The target was N-acetylglutamate synthase from Verticillium, possibly a single domain of it.

Target sequence: MHISAPRPRDQPVRASTSTTSTTSTITTSSNMATAAPLPYHNKIFTSASNTANGEVSSATRFHYRQEGKIVWAEYGGGSIVKGFLIATVADDESLDMRYEHVNVGGALMTGRCRSVPERLADGRLRMHETWRWTSGDGTAGESVVEEVRE

Starting minibinder sequence: MSVKKEIKKYKKEIKKVLKEAKKEFPEYKEAVEIMQETMYMVFPYAEAYNPEVLDLFEKARLKKAKDNKELQKKLKELYKLLKKLVKAVKKQ

Co-folded model of the target and the binder:
């Protein structure tokens, strides 16, 4: 199950000094060909597929934000009224994510997700997600979300 | 009291609320697990958290708990502390 909702604006400024940003002046080379700085910041994602036990659909929009290795998003749409996810970027570039949302039935759902990026030929991100509910029946699933242009 | 001490105090109080909820509401295992997950999301990332989302989550939990006044009271206590924590971290 993958997730989103929009409500940006209380974005804290994460300390930039010690969290890996320090190498930008000396060693900008190692991933320049494959990744932009802050690849999730101000990106919109939607679901391309989800297993049947998930609640996210192609009507759901995820408004991603990023500061250093902290990624978060608000989401909504389809069967989801409002959701929030937060993640850290791991050393292998995957996202270690937790999420929480209210669905149209009024239930508060929670889960965890490992989200693995793939860069598409047109430059968009596609995320391959393995997730598990930490509420309800505790089942697991898989999903794909993709960056939306326009 | 300094902002750093306020943050430590609020985190301690939130952990206490969760511990109490686990003991007092064993028949509401899911509600307590969701309280714990919310704590895990807020503690490390309070500076990124949108406090208006917390209001929506509180409302949904209170609606589901409408038949248990003591659980409602514990939930209100939790969300009050979570919002104080977010506010204190944003002042830092």
């Amino acid at each position: 199950m993958h997730i989103s909702a929009p409500r940006p604006r209380d974005q804290p400024v994460r300390a930039s000094t010690s969290t890996t940003s320090t190498t930008s002046t000396i060693t900008t080379s190692s991933n320049m060909a494959t990744a932009a700085p802050l690849p999730y910041h101000n990106k919109i994602f939607t679901s391309a597929s989800n297993t049947a036990n998930g609640e996210v659909s192609s009507a759901t929009r995820f408004h991603y934000r990023q500061e250093g290795k902290i990624v978060w998003a608000e989401y909504g749409g389809g069967s989801i009224v409002k959701g929030f996810l937060i993640a850290t970027v791991a050393d292998d570039e995957s996202l270690d994510m937790r999420y929480e949302h209210v669905n149209v039935g009024g239930a508060l759902m929670t889960g965890r997700c490992r989200s693995v990026p793939e860069r598409l030929a047109d430059g968009r991100l596609r995320m391959h997600e393995t997730w598990r509910w930490t509420s309800g029946d505790g089942t697991a699933g898989e999903s794909v979300v993709e960056e939306v242009r326009e | 009291m300094s902002v750093k001490k306020e943050i430590k105090k609020y985190k301690k109080e939130i952990k206490k609320v969760l511990k109490e909820a686990k003991k007092e509401f064993p028949e509401y295992k899911e509600a307590v697990e969701i309280m714990q997950e919310t704590m895990y999301m807020v503690f490390p990332y309070a500076e990124a958290y949108n406090p208006e989302v917390l209001d929506l989550f509180e409302k949904a939990r209170l609606k589901k708990a409408k038949d248990n006044k003591e659980l409602q009271k514990k939930l209100k206590e939790l969300y009050k502390l979570l919002k104080k924590l977010v506010k204190a971290v944003k002042k830092q």

Nothing here rests on a binding experiment: every structure and every outcome is a computed prediction.

## Mutant 1: Y40V

Y40V was predicted to be neutral. Tyr40, in the binder's second helix, lay against the target's Arg98, and the much smaller valine kept that contact. The aromatic ring therefore seemed dispensable here. With nothing gained, the starting design remained the template, the best design so far and the basis for the next edit.

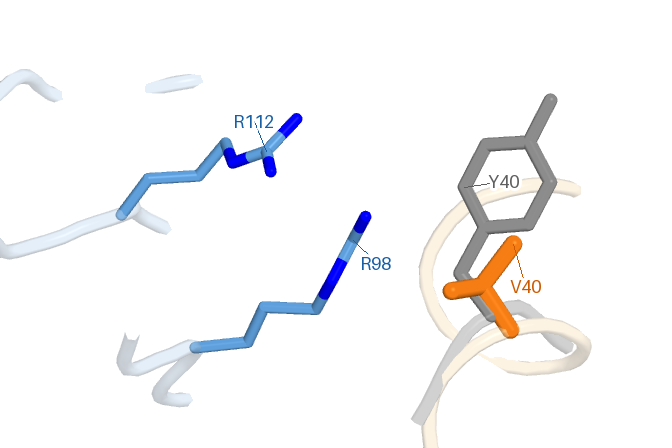
Y40V beside target Arg98 and Arg112, with the old side chain in gray, the new one in orange and target residues in blue. Dashes in these pictures mark polar contacts in a single prediction; the text counts only contacts that most of the models share.

## Mutant 2: F57H+K90N

F57H+K90N ranked far lower than the template and could not be placed reliably on the target. Phe57, in the binder's third helix, had rested on target Glu100, His101, Val102 and Leu108, whereas Lys90 in the fourth helix had no consistent contact. A more polar histidine may have suited this partly hydrophobic strand surface poorly, although the two edits could not be separated.

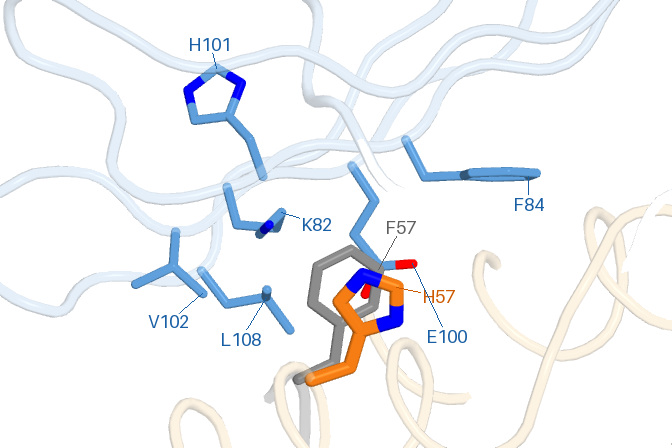
F57H laid onto the template's pose, near target Glu100, His101, Val102 and Leu108.

## Mutant 3: K4E+F43I

K4E+F43I was predicted to be beneficial and became the new template. One edit reversed a charge in the binder's first helix, and the other exchanged an aromatic ring for a branched aliphatic group in the second. Neither position touched the target consistently before or after, so the contacts did not explain the gain, and neither edit could be credited alone.

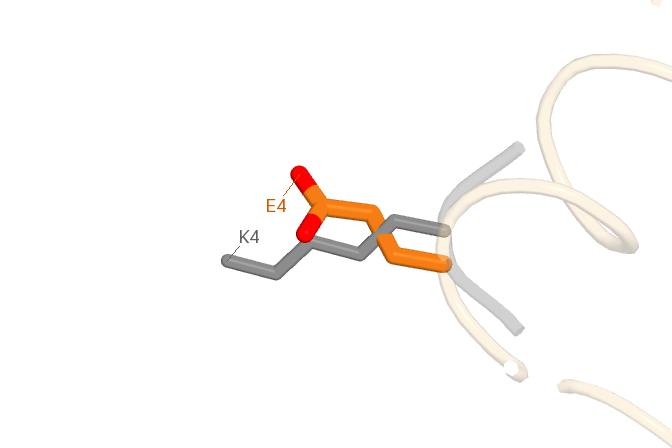
K4E, with no target residue near enough to be drawn.

## Mutant 4: Y79F

Y79F was expected to reduce affinity sharply, and it gave no dependable binding pose. Tyr79, in the binder's fourth helix, had only grazed the target's Leu108, too little to account for so large an effect. Phenylalanine lacks just the hydroxyl, which may have helped to organize the binder's own structure.

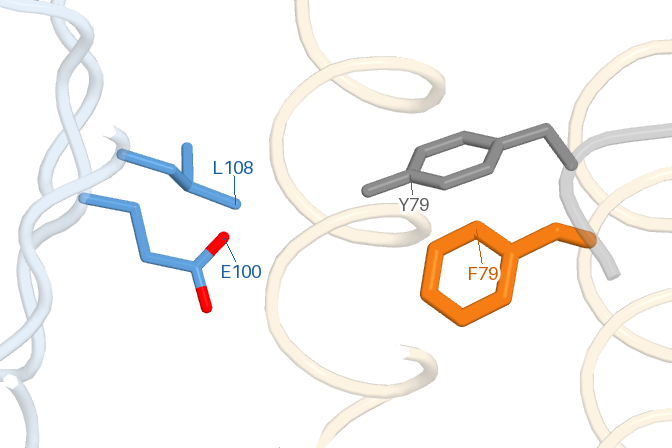
Y79F near target Glu100 and Leu108.

## Mutant 5: E37Q+F57W

The mutant E37Q+F57W ranked far below the template, with its position on the target left uncertain. Binder Glu37, in the second helix, had formed a salt bridge with target Arg98 and leaned on Thr110 and Thr134. Glutamine kept the shape but removed the charge. Tryptophan, meanwhile, added bulk where binder Phe57 had fitted against target Phe84, Glu100, His101, Val102 and Leu108. Lost charge pairing, crowding or both could have been responsible.

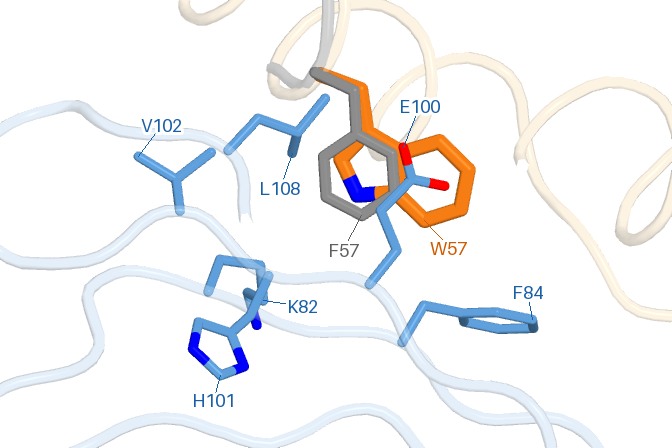
F57W superimposed on the template's pose, near target Phe84, Glu100, His101, Val102 and Leu108.

## Mutant 6: Y49F+A60G

Y49F+A60G was predicted to be strongly deleterious, and no clear binding mode emerged. Tyr49, in the binder loop between the second and third helices, had contacted target Phe84, while Ala60 in the third helix had touched target Val102. The first edit removed a hydroxyl. The second removed a contacting methyl group and introduced glycine, which tends to destabilize helices. Their separate contributions remained unknown.

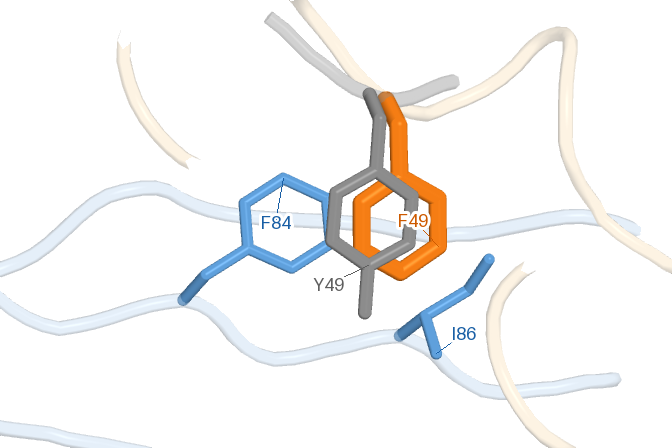
Y49F near target Phe84 and Ile86.

## Mutant 7: T38I

T38I ranked lower than the template. Thr38, in the binder's second helix, had made a hydrogen bond to the target's Glu100. Isoleucine, also branched but without a hydroxyl, merely brushed that residue, and a contact between binder Tyr45 and target Thr88 disappeared as well. The likely cost was replacing the acidic residue's polar partner with a hydrocarbon.

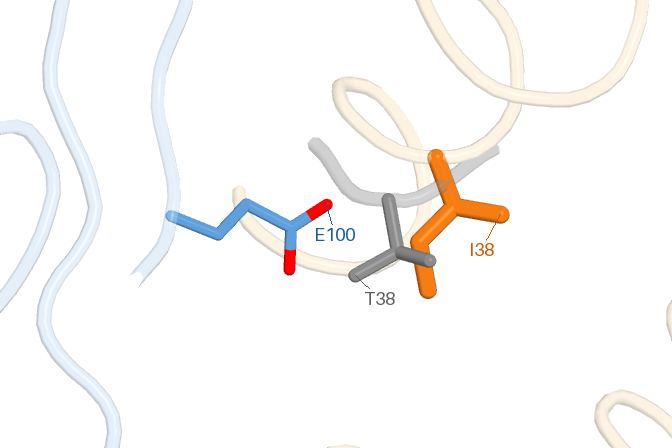
T38I beside target Glu100.

## Mutant 8: N50Q+F57S

For N50Q+F57S, a large reduction in affinity was expected, and the binder had no well-defined place on the target. Binder Asn50, a loop residue, had made only glancing contact with target Glu74, and glutamine lengthened it by one carbon. Serine at position 57 removed the ring that had covered the target's Phe84, Val102, Leu108 and their neighbors. This lost packing was the more plausible cause, though it was not tested alone.

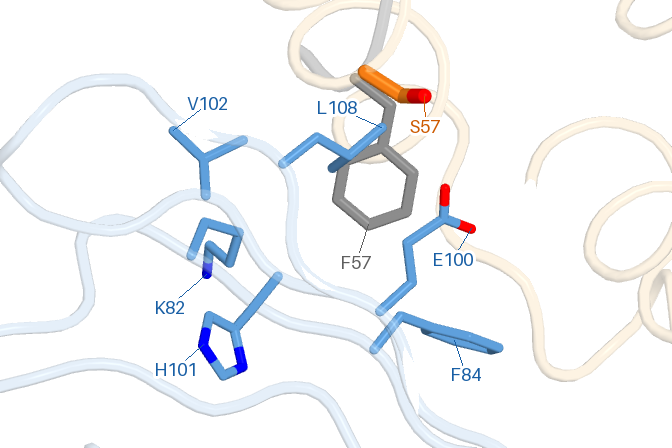
F57S laid onto the template's pose, near target Phe84, Glu100, His101, Val102 and Leu108.

## Mutant 9: L78F

L78F ranked far higher and was carried forward, joining K4E+F43I in the template. Neither leucine nor phenylalanine at this position in the binder's fourth helix made lasting contact with the target. Elsewhere, however, binder Glu37 gained a salt bridge with target Arg112. The larger ring may have improved packing among the binder's helices and so adjusted the binding face, but that indirect route was only an inference.

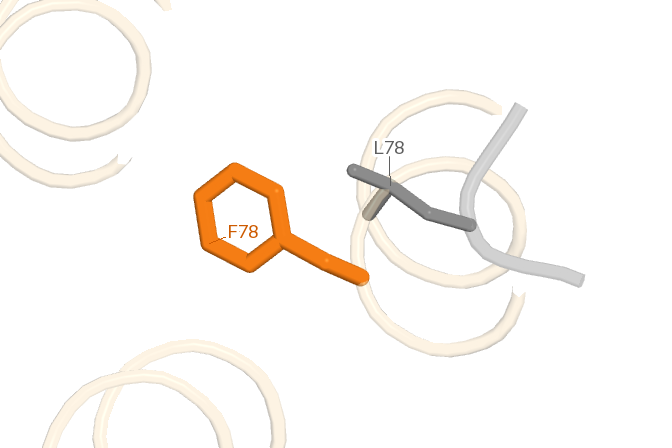
L78F, with no target residue close enough to appear.

## Mutant 10: E30L+E37Y

E30L+E37Y was predicted to be highly deleterious, yielding no trustworthy pose. Both edits removed acidic side chains from the binder's second helix. Glu30 had formed a hydrogen bond to the backbone of target Gly136, which a leucine side chain cannot do. Glu37 had paired with target Arg112 while resting on Thr110 and Thr134, and tyrosine offered bulk without charge. Either loss could have loosened the helix's hold on the target.

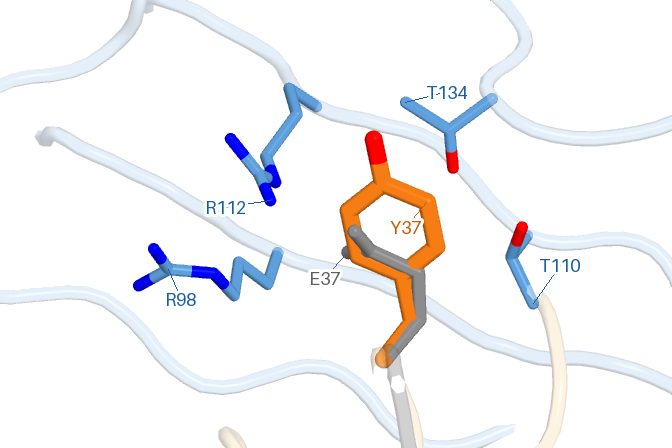
E37Y placed on the template's pose, near target Arg98, Thr110, Arg112 and Thr134.

## Mutant 11: Y45F

Y45F ranked much lower than the template, and the binder shifted on the target. Its loop residue Tyr45 had sat on target Ile70 and Ile86, but the phenylalanine lay against Trp72, Ala73 and Phe84 instead.

New contacts appeared, including a hydrogen bond from binder Tyr49 to target Glu100. At the same time, binder Glu30, Ile34 and Met41 lost hold of target Gly136, Ser135 and Arg98, respectively. No hydrogen bond had been evident for Tyr45, yet its hydroxyl may have kept the ring from settling into a more hydrophobic site and displacing the rest.

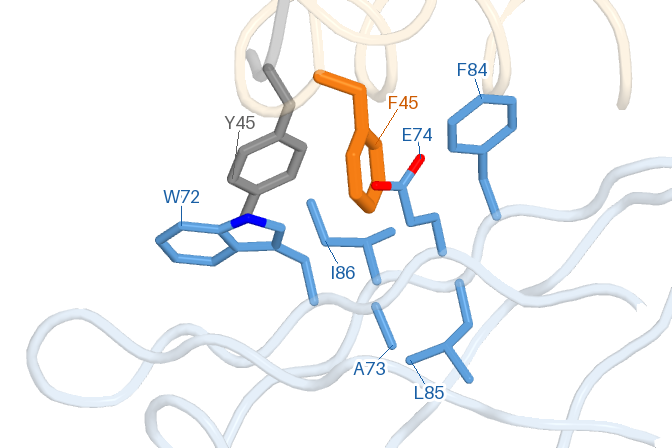
Y45F near target Trp72, Ala73, Phe84 and Ile86, with the old binder laid onto the new pose.

## Mutant 12: L56P

A steep fall in affinity was expected for L56P, whose binding pose could not be established. Leu56, in the binder's third helix, had made contact with target Lys82 and Val102. Proline has less reach and lacks the backbone NH needed for helical hydrogen bonding. It probably both removed that packing and distorted the helix carrying binder Phe57 and Ala60.

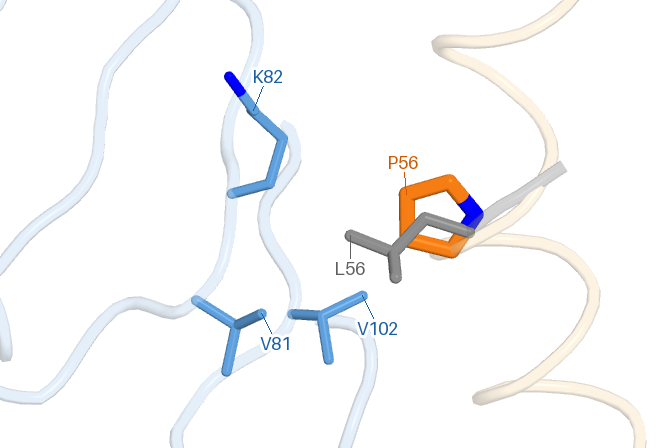
L56P overlaid on the template's pose, near target Val81, Lys82 and Val102.

## Mutant 13: E37F

E37F was predicted to be strongly deleterious. Where binder Glu37 had bridged to target Arg112 and touched Thr110 and Thr134, phenylalanine lay on Ile86 and Arg98 in a displaced pose. Binder Glu30 lost its hydrogen bond to target Gly136, and binder Ile34 and Thr38 left target Ser135 and Glu100. Fresh packing, such as binder Tyr45 on target Trp72, did not compensate. This single edit suggested that the glutamate helped to hold the second helix in register.

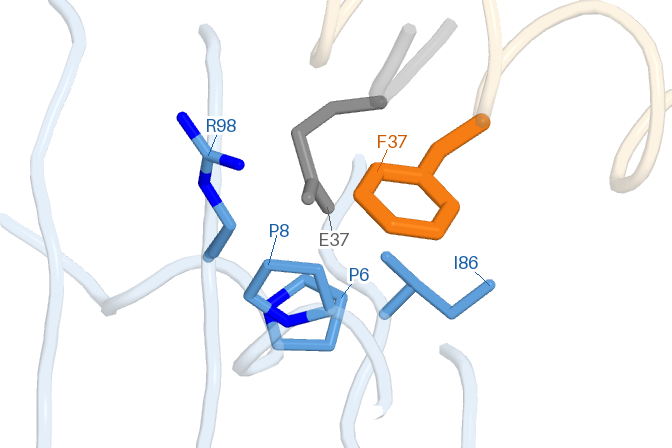
E37F near target Pro6, Pro8, Ile86 and Arg98, with the old binder superimposed on the new pose.

## Mutant 14: E37P

With E37P, the design ranked far lower and the pose moved. Proline gave up the glutamate's salt bridge and threonine contacts without finding a stable partner. Binder Tyr45 traded target Ile70 for Trp72, and binder Met41 traded target Arg98 for Ile86. Proline may have bent the helix, but all the mutants at position 37, whatever their side chain's size, shared the loss of negative charge.

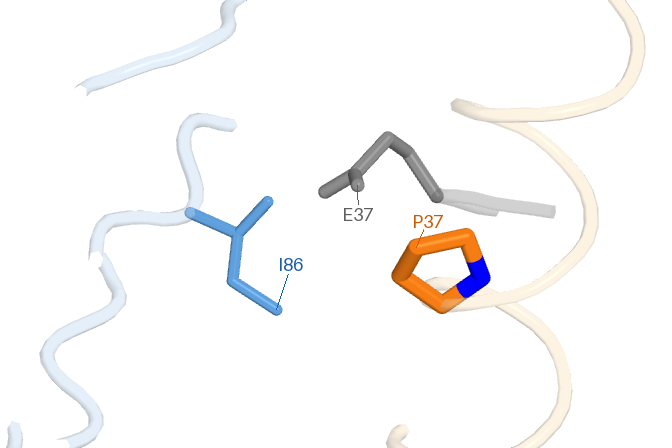
E37P near target Ile86, with the old binder laid onto the new pose.

## Mutant 15: R61Q

R61Q was expected to enhance affinity, and it was added to the template. Arg61, in the binder's third helix, had rested against the target's Leu108, and glutamine did the same, so the contacts did not reveal the cause. A shorter, uncharged side chain may simply have been easier to accommodate beside a hydrophobic residue.

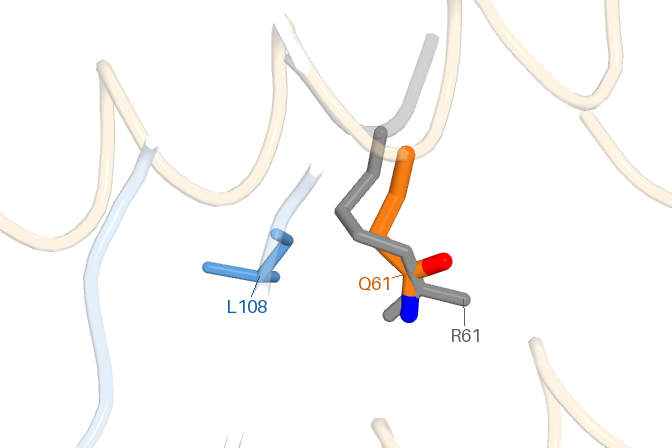
R61Q beside target Leu108.

## Mutant 16: M41Y

M41Y ranked far below the template. Met41, in the binder's second helix, had nestled among target Phe84, Leu85, Arg98 and Tyr99. Tyrosine contacted Ile86 and Arg98 and even formed a hydrogen bond with the latter, but the binder moved. Its Glu37 came away from target Thr110 and Thr134, and its Thr38 lost packing against target Glu100. A flexible methionine probably conformed to this site in a way that a broad, rigid ring could not.

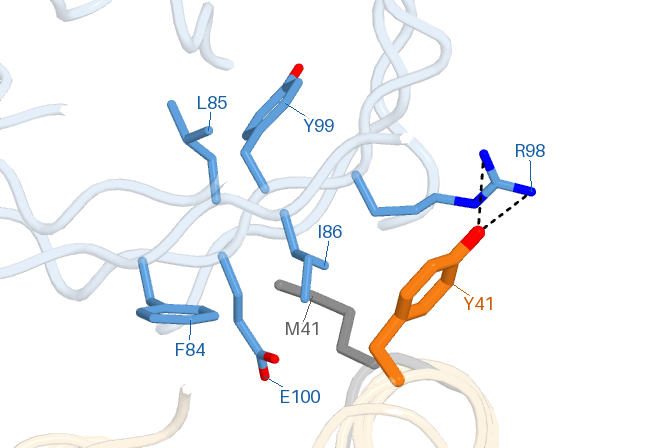
M41Y near target Phe84, Leu85, Ile86, Arg98, Tyr99 and Glu100.

## Mutant 17: A60K

The prediction for A60K was severely deleterious, with no convincing arrangement of the complex. Binder Ala60 had presented its methyl group to target Val102 and Leu108. Lysine placed a long, charged side chain at this close hydrophobic contact and probably could not fit. Together with the earlier glycine-containing mutant, this was consistent with a preference for a small, nonpolar residue that supports a helix.

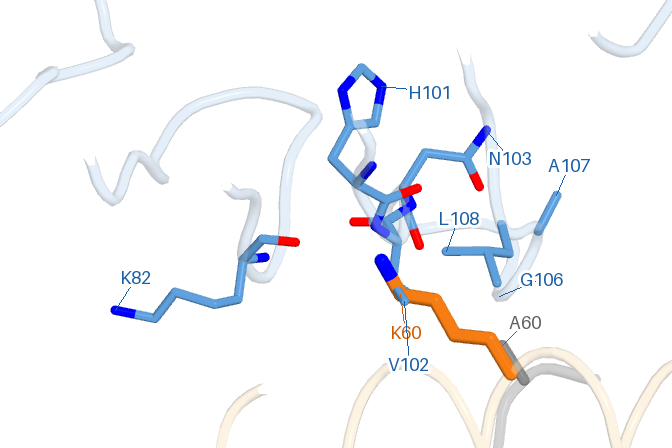
A60K laid onto the template's pose, near target Lys82, Val102, Gly106 and Leu108.

## Mutant 18: Y45F+F57R

Y45F+F57R was expected to reduce affinity greatly, and its docking remained unresolved. The edits altered binder Tyr45, which had lain on target Ile70 and Ile86, and put a positive charge in place of the ring covering target Glu100, His101, Val102 and Leu108. Arginine might in principle have paired with Glu100, but no rescue was seen. Because Y45F alone had ranked much lower on an earlier template, the arginine's share could not be judged.

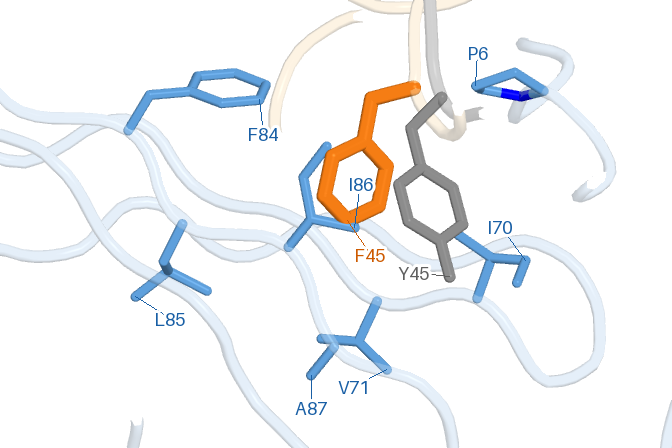
Y45F overlaid on the template's pose, near target Ile70, Phe84 and Ile86.

## The final design

The best design carried K4E+F43I+L78F+R61Q. It ranked far higher than the starting design, and its interface was predicted with confidence.

Final sequence: MSVEKEIKKYKKEIKKVLKEAKKEFPEYKEAVEIMQETMYMVIPYAEAYNPEVLDLFEKAQLKKAKDNKELQKKLKEFYKLLKKLVKAVKKQ

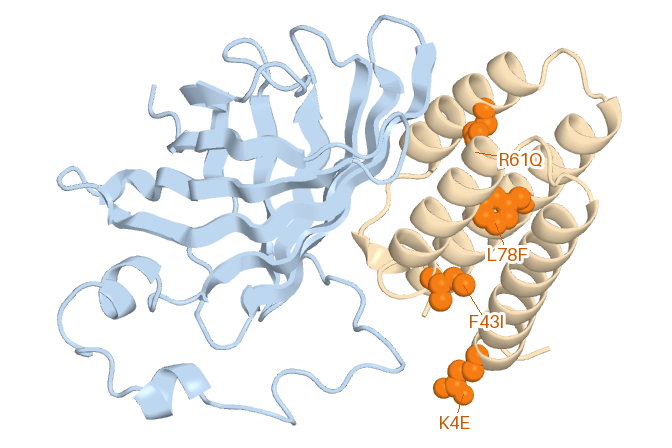
The whole final complex, with the target in pale blue, the binder in pale orange and the side chains that differ from the start as orange spheres.

## What the predictions favored

The predictions favored a binder that covered the target's strands with hydrophobic side chains, supported by well-placed polar ones. In the binder's second helix, this meant an acidic residue at 37 within reach of target Arg98 or Arg112, a hydrogen-bonding threonine at 38 facing Glu100, and a flexible methionine at 41 against Phe84 and Tyr99. Binder Glu30 bonded to the target's Gly136 backbone, though its importance was never isolated. Position 40 accepted either tyrosine or valine.

In the binder's loop, tyrosine was preferred at 45, over target Ile70 and Ile86, with Tyr49 alongside on Phe84. In the third helix, the favored set was leucine at 56, phenylalanine at 57, alanine at 60 and glutamine at 61, covering target Lys82, Val102 and Leu108. The case for Phe57 rested on its contacts and on double mutants only.

The changes to avoid were proline in the contacting helices, loss of the charge at 37, a rigid ring at 41, a long charged side chain at 60, and removal of the hydroxyl from binder Thr38, Tyr45 or Tyr79. The predicted gains came instead from leaving the central contacts intact and editing positions outside them, most notably with phenylalanine at 78.